User: Which surface does this nanobody cover on its target, a lipocalin-like domain-containing protein from Hymenobacter?

Target: MTDLTSLYDVNLPALAATQLLGPWRIVQLRAAPAAEPLWGEATHLHLDADTLRLQSNDSPPLSGTWHLQRHAQLGQPFLVLHLPDGSAQALITRLRRSPDGSVRQMVLYFQSGLELQLTHP

Starting nanobody: QVQLVESGGGLVQAGGSLRLSCAASGRTSSIFAMGWFRQAPGKEREFVAVVFVIFGYTDYAHSVKGRFTISRDNAKNTVYLQMNSLKPEDTAVYYCAVRLLPGEFDPFQYWGQGTQVTVSS

Backbone model:
């Protein structure tokens, strides 16, 4: 388990999309009451400039696009994800990084009620 | 810091209704979710209902779906729990709680002191 006391919070109002690039390993998932079969088997979310890839244990990887948007009421950043099965939106509720940026952790809260904890690498 | 004050508890006959209120004060700009929990004597505290500010998503414990409704006054950082068709097993101390940004994966950081609801048969 990563020692969270060595990570610093990123200022979410000032978050830049480049801070989200790279592979993200899904380390914890709290499912929404509705079934989440796509995300339930997911192991990695790979974010490149405008593209994403969702890697799963038992399915071929899915490709899509993403972008960062800000909610007008709170000014907080959220991800808009476009996948073959449709769109999803996820609020970034926390982003932490090591001082050199080599380790990052993020928490996503989806519009569906799904929550994910992700780590980089 | 955030302070939460619950109100609206009391004694009611089975089949009756109550409306609980929870007002948040202090540094409320980061509240992203507000919820209700309850604890009966000798039992663990249990989830009742939640509403999220950004997406408006609501969720309920199975035991209260269809009978309880959570709602939020967007302007006043106040959450309500409308409790209809009350049963003796709904007897408990009801607690208001909030999640703030940046958020821990485990959700609620601030709690009220509770309001007693007693449902007589």
């Amino acid at each position: 388990m990563t020692d969270l006391t060595s990570l610093y919070d990123v200022n979410l109002p000032a978050l830049a999309a480049t801070q989200l690039l790279g592979p993200w390993r899904i380390v914890q998932l709290r499912a929404a009451p509705a079934a989440e079969p796509l995300w339930g088997e997911a192991t990695h979310l790979h974010l490149d400039a405008d593209t994403l890839r969702l890697q799963s244990n038992d399915s071929p990887p899915l490709s899509g696009t993403w972008h960062l948007q800000r909610h007008a009421q709170l000014g907080q950043p959220f991800l808009v994800l476009h996948l073959p099965d449709g769109s999803a939106q996820a609020l970034i509720t926390r982003l932490r990084r090591s001082p050199d940026g080599s380790v990052r952790q993020m928490v996503l809260y989806f519009q569906s009620g799904l929550e994910l904890q992700l780590t980089h690498p | 810091q955030v302070q939460l004050v619950e109100s609206g508890g009391g004694l009611v006959q089975a089949g009756g209704s109550l409306r609980l209120s929870c007002a948040a004060s202090g540094r409320t700009s980061s509240i992203f979710a507000m919820g209700w929990f309850r604890q009966a004597p000798g039992k663990e505290r249990e989830f009742v209902a939640v509403v999220f500010v950004i997406f408006g998503y609501t969720d309920y414990a199975h035991s209260v779906k269809g009978r309880f409704t959570i709602s939020r006054d967007n302007a006043k950082n106040t959450v309500y729990l409308q409790m209809n068709s009350l049963k003796p097993e709904d007897t408990a101390v009801y607690y208001c709680a909030v999640r703030l940004l940046p958020g821990e994966f485990d959700p609620f950081q601030y709690w009220g002191q509770g309001t007693q609801v007693t449902v007589s048969s």

Model: It covers a face built mostly of strands, with some adjoining loops, where hydrophobic side chains lie among polar and charged ones. All structures and outcomes here are computed predictions, not measurements. Numbering is sequential along each chain and follows no antibody scheme.

User: The binder's Phe105, in CDR3, rests against the target's Gln28, Leu29, Arg30, Glu115, Leu116 and Gln117, with a backbone hydrogen bond to Arg30. Following F105L, how does binding compare with the start, our incumbent?

Model: It is predicted to be worse. The mutant has no reliable pose, so its contacts are unknown, but leucine probably covers this patch less fully than a flat ring.

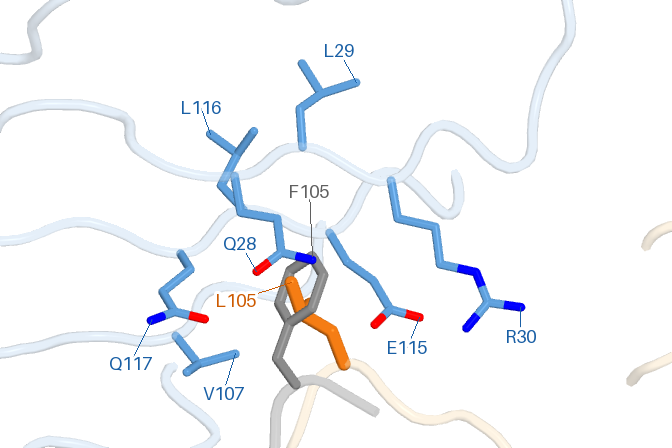
F105L beside the target's Gln28, Arg30 and Glu115, with the old side chain gray, the new one orange and target residues blue. Dashes in these pictures mark polar contacts in a single prediction; the text counts only contacts that most of the models share.

User: F105Y adds a hydroxyl to the ring on that same patch. Where does this mutant land relative to the incumbent?

Model: Far below it in the predictions, with no dependable placement. The site may lack room or a hydrogen-bond partner for the hydroxyl.

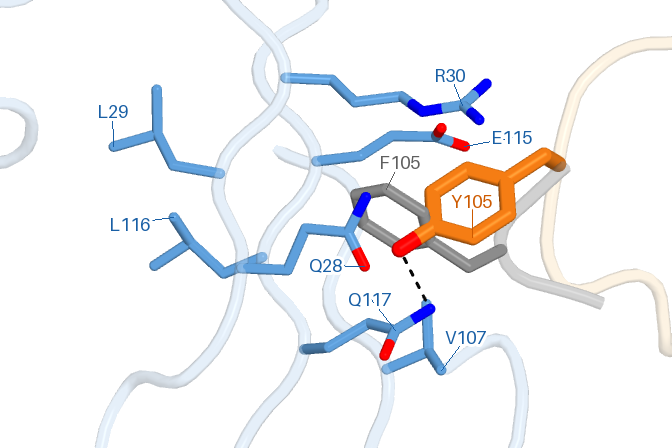
F105Y with the target's Leu29, Val107 and Gln117.

User: Leu101 in CDR3 touches the target's Gln76 and Thr93. True or false: with L101T, the nanobody no longer binds as well as the incumbent.

Model: False; it is expected to bind about as well, and the start remains the incumbent. Thr101 still touches Thr93 and exchanges Gln76 for the target's Leu12, apparently an even trade.

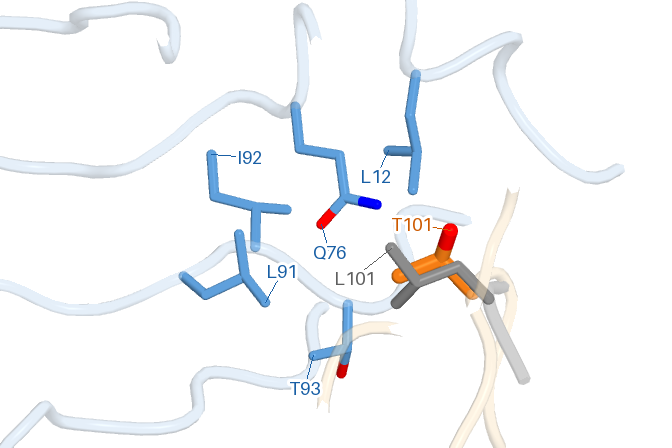
L101T with the target's Leu12, Gln76 and Thr93.

User: Phe55 in CDR2 contacts the target's Gln89, Leu91, Tyr109, Phe110 and Gln111, while Gly103 in CDR3 hydrogen-bonds backbone to backbone with the target's Thr93. How does binding compare after F55H with G103S?

Model: It is predicted to be far worse, and the pose is uncertain. Histidine may be too polar for that partly hydrophobic patch, or serine may disturb the backbone pairing; the pair cannot tell us which.

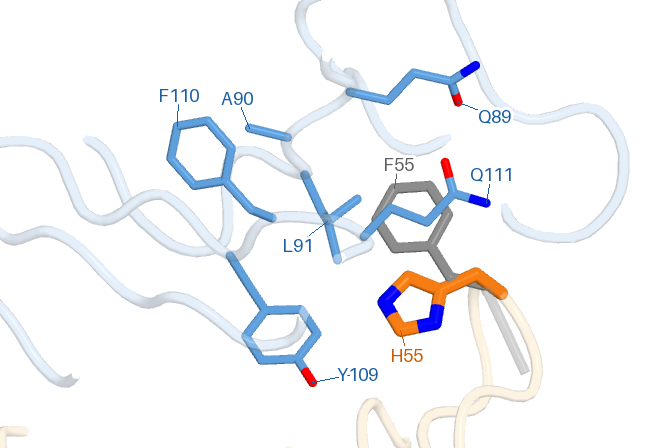
F55H, overlaid on the earlier pose, with the target's Gln89, Leu91 and Tyr109.

User: F55D changes that same phenylalanine, and D59I replaces a CDR2 residue touching the target's Pro33. Where does the double mutant land?

Model: Far below the incumbent, as modelled, with no trustworthy contacts to read. A carboxylate beside the target's Leu91 would plausibly be costly to strip of water, though D59I may contribute.

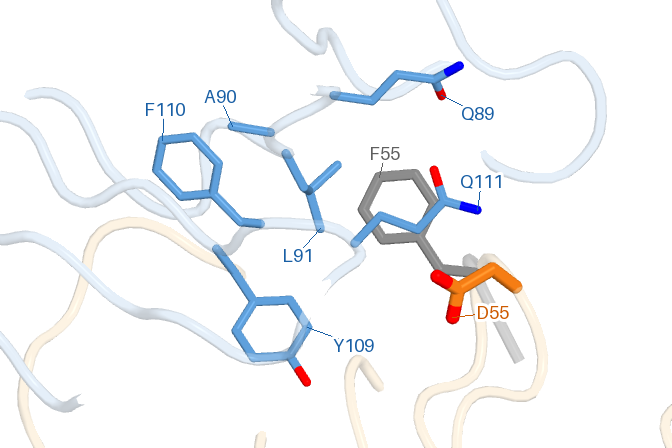
F55D, overlaid on the earlier pose, with the target's Leu91, Phe110 and Gln111.

User: Phe52 in CDR2 leans on the target's Tyr109. True or false: F52E leaves binding weaker than the incumbent's.

Model: False; predicted binding improves, and this mutant becomes the incumbent. Glu52 touches both Tyr109 and Leu91 on the target. The binder's Tyr57 gains a hydrogen bond to Gln89, its Phe55 leaves Gln89 and Gln111 for His71, and its Phe32 loses Leu91. Glu52 forms no salt bridge, so the gain may come from the loop resettling, though the contacts give no clear explanation.

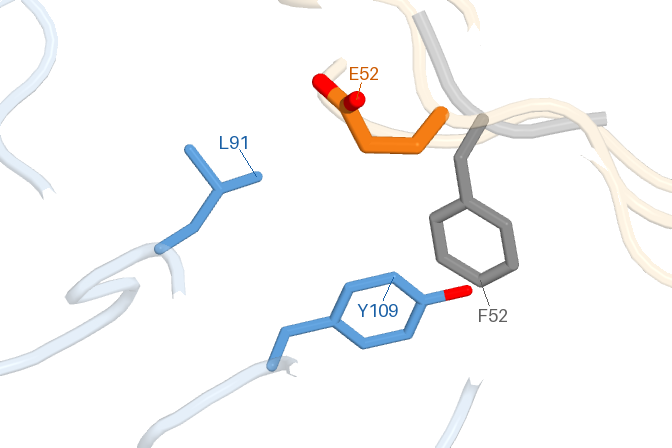
F52E with the target's Leu91 and Tyr109.

User: With Glu52 in place, Leu101 touches the target's Thr93, and Phe105 still lies on the strands around Arg30 and Glu115. Following L101T with F105L, how does binding compare?

Model: It is computed to be far worse, without a settled pose. Losing the ring is the likelier cause, since F105L alone hurts the starting design and L101T does not.

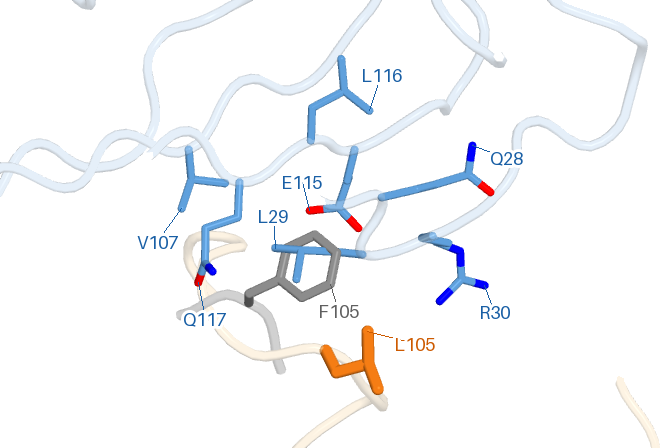
F105L with the target's Gln28, Arg30 and Leu116.

User: Tyr57 in CDR2 hydrogen-bonds to the target's Gln89 and touches Gln111. Arg99 in CDR3 forms a salt bridge with the target's Glu115, near the like-charged Arg30. Where does Y57L with R99S land?

Model: Far below the incumbent in predicted binding, with no reliable placement. Leucine cannot make tyrosine's side-chain hydrogen bond and serine cannot make the salt bridge, so either loss could matter.

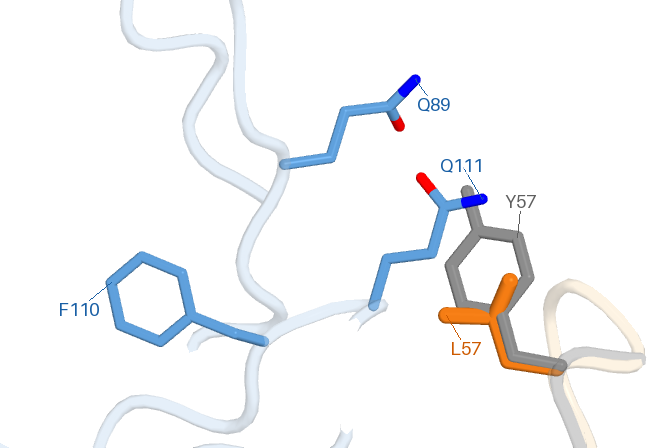
Y57L, overlaid on the earlier pose, with the target's Gln89, Phe110 and Gln111.

User: Leu101 touches the target's Thr93, while Pro107, also in CDR3, makes no lasting target contact. True or false: with L101T and P107E, the nanobody binds less well than the incumbent.

Model: False; it is predicted to bind far better, and both edits join F52E in the new incumbent. Thr101 touches the target's Leu12 and Thr93 and hydrogen-bonds to Gln76, while Glu107 finds no steady partner. The binder's Phe32 regains Leu91, its Phe55 trades His71 for Gln89 and Ala90, and its Tyr57 loses the bond to Gln89.

A small polar side chain may suit the spot beside Gln76, and replacing proline may let CDR3 relax. Neither edit can take the credit alone, especially as L101T is about neutral in the starting design.

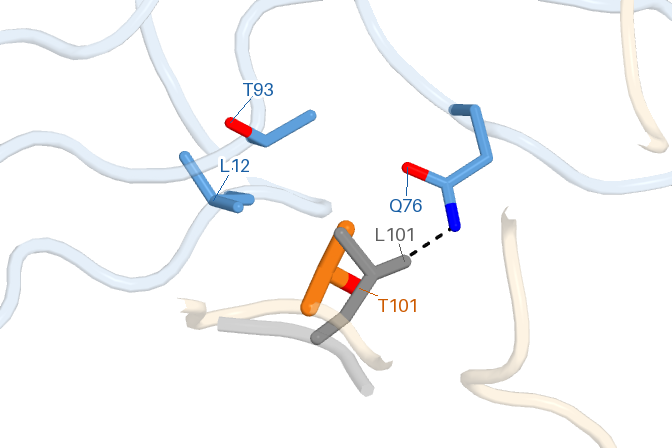
L101T with the target's Leu12, Gln76 and Thr93.

User: The binder's Phe55 now sits against the target's Phe78, Gln89, Ala90, Leu91 and Gln111. How does binding compare following F55S?

Model: It is expected to be far weaker, and no convincing pose emerges. Serine is probably too small and polar to replace the ring, consistent with the histidine and aspartate double mutants.

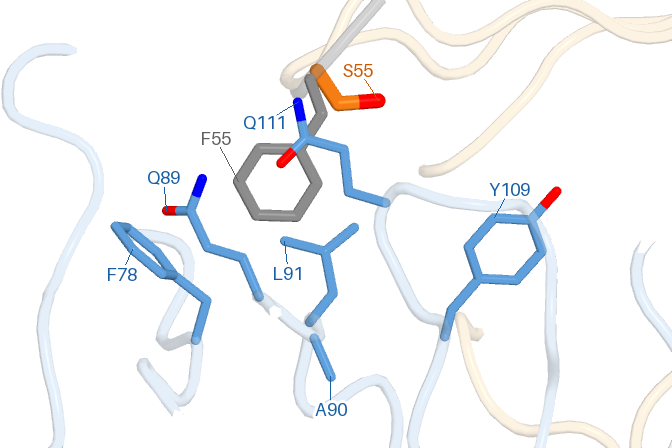
F55S, overlaid on the earlier pose, with the target's Phe78, Ala90 and Leu91.

User: Phe32 in CDR1 meets the target's Leu91, Thr93 and Tyr109. Where does F32L land?

Model: Below the incumbent, by prediction. Leu32 keeps Thr93 and Tyr109 but loses Leu91, and the binder's Pro102 loses touch with the target's Asp9. The smaller side chain seems unable to span the patch.

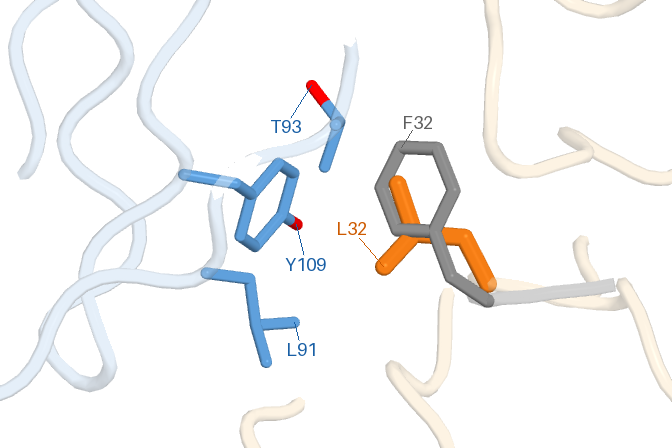
F32L with the target's Leu91, Thr93 and Tyr109.

User: F55S with F105L removes both the ring by the target's Phe78 and Leu91 and the ring by its Arg30 and Glu115. True or false: this mutant no longer matches the incumbent.

Model: True; modelled binding is far poorer, with no dependable pose. Each edit also hurts separately, so the pair probably weakens both anchoring points.

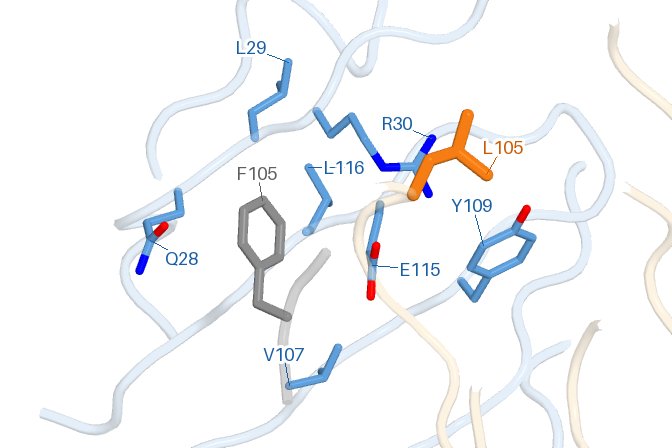
F105L, overlaid on the earlier pose, with the target's Leu29, Arg30 and Glu115.

User: The binder's Arg99 still pairs with the target's Glu115, close to Arg30. Following R99K, how does binding compare?

Model: It is predicted to be worse. Lys99 keeps the salt bridge, touches the target's Tyr109 and avoids the close approach to Arg30, so the contacts do not explain the drop. Arginine's broad, flat charged group may hold Glu115 in a better geometry.

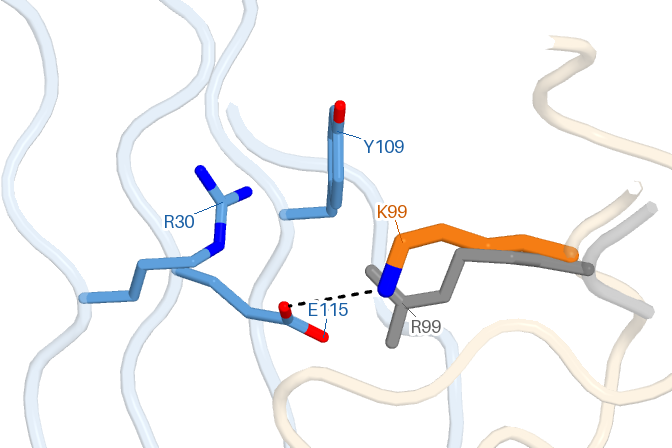
R99K with the target's Arg30, Tyr109 and Glu115.

User: Thr101 touches the target's Leu12 and Thr93 and bonds to Gln76, while Phe105 covers the patch around the target's Leu29 and Leu116. Where does T101K with F105Y land?

Model: Far below the incumbent in the predictions, with its placement unresolved. The long lysine may forfeit threonine's hydrogen bond, but F105Y could suffice, given its effect on the starting design.

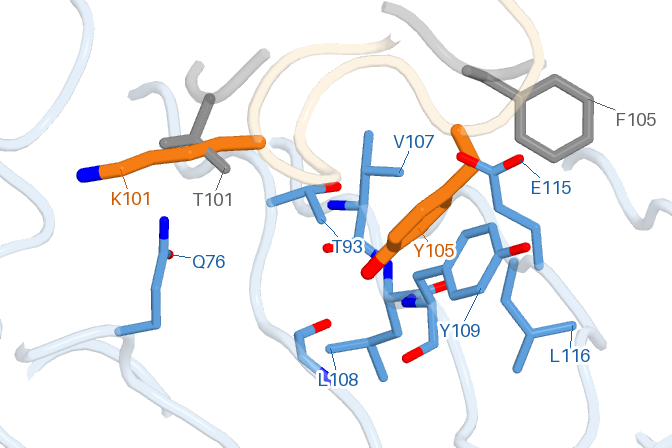
F105Y and T101K, overlaid on the earlier pose, with the target's Gln76, Thr93 and Glu115.

User: Gly103 pairs with the backbone of the target's Thr93, and Phe105 holds its usual patch. True or false: G103V with F105Y binds less well than the incumbent.

Model: True, and by a large predicted margin. Val103 keeps the backbone bond, touches the target's Thr93 and Val107, and adds a backbone hydrogen bond to Arg94. However, Tyr105 has no stable contact, and the binder's Asp106 loses its backbone bond to Glu115. The disengaged ring looks like the main cost, though valine may help displace it.

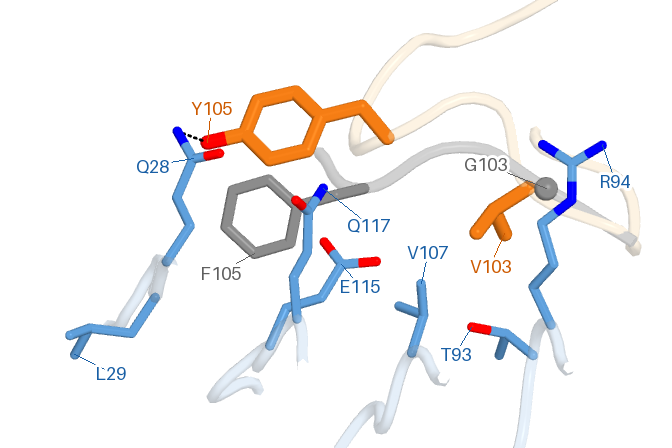
F105Y and G103V with the target's Thr93, Arg94, Val107 and Glu115.

User: R99I puts a branched hydrocarbon in place of the arginine paired with the target's Glu115. How does binding compare?

Model: It is computed to be far worse, and the pose is unreliable. Isoleucine cannot balance the charge of Glu115, which may explain why it costs more than lysine does.

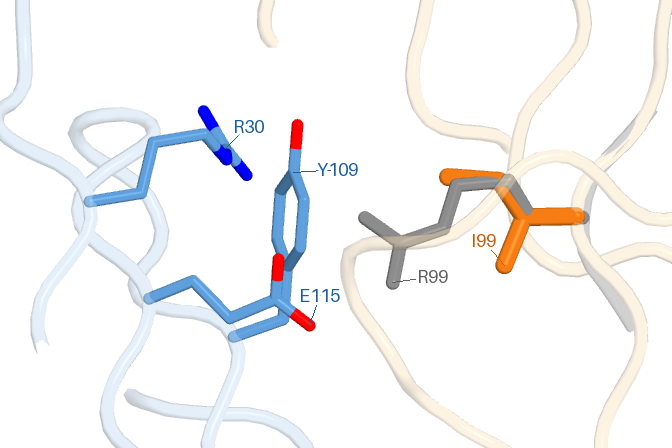
R99I, overlaid on the earlier pose, with the target's Arg30, Tyr109 and Glu115.

User: G103L changes only the glycine bonded to the backbone of the target's Thr93. Where does this mutant land?

Model: Far below the incumbent, as predicted, with no clear pose. Leucine may crowd the closely paired backbones or restrict the loop's shape. Valine retains the bond in its double mutant, so the bond itself does not appear to require glycine.

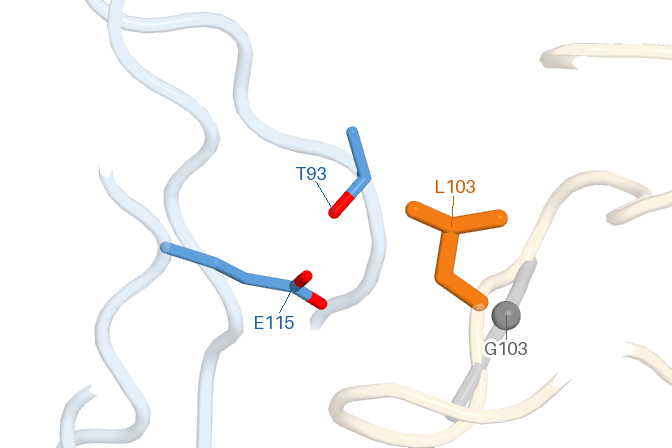
G103L with the target's Thr93 and Glu115.

User: Which design is best overall?

Model: The incumbent carrying F52E, L101T and P107E. It is predicted to bind far better than the start, and its interface is modelled with confidence.

Its sequence: QVQLVESGGGLVQAGGSLRLSCAASGRTSSIFAMGWFRQAPGKEREFVAVVEVIFGYTDYAHSVKGRFTISRDNAKNTVYLQMNSLKPEDTAVYYCAVRLTPGEFDEFQYWGQGTQVTVSS

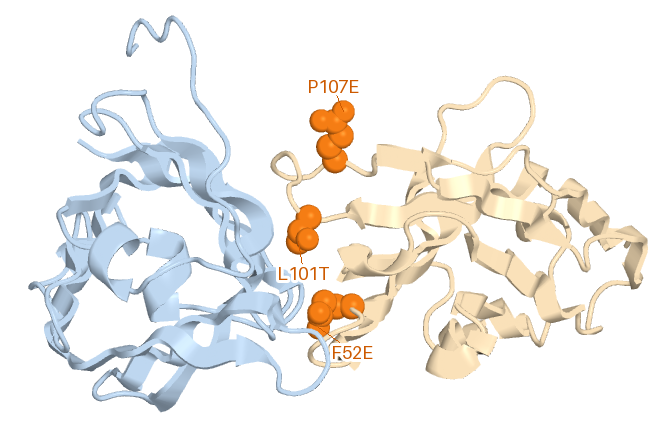
The whole final complex, with the target pale blue, the binder pale orange and side chains that differ from the start as orange spheres.

User: What does this target want from a binder?

Model: The predictions favor phenylalanine at binder positions 32, 55 and 105. Phe32 spans the target's Leu91, Thr93 and Tyr109, Phe55 sits by its Phe78 and Leu91, and Phe105 covers the strands bearing its Arg30 and Glu115. They also favor arginine at 99, facing the target's Glu115, and glycine at 103, against the backbone of its Thr93.

Glutamate is preferred to phenylalanine at 52, and threonine at 101 is favored together with glutamate at 107. The binder's Glu104 and Asp106 form salt bridges with the target's Arg94 and Arg30, respectively, though no edit tests them.

The predictions argue against shrinking the rings at 32, 55 or 105, adding a hydroxyl at 105, putting a bulky side chain at 103, or replacing Arg99, even with lysine.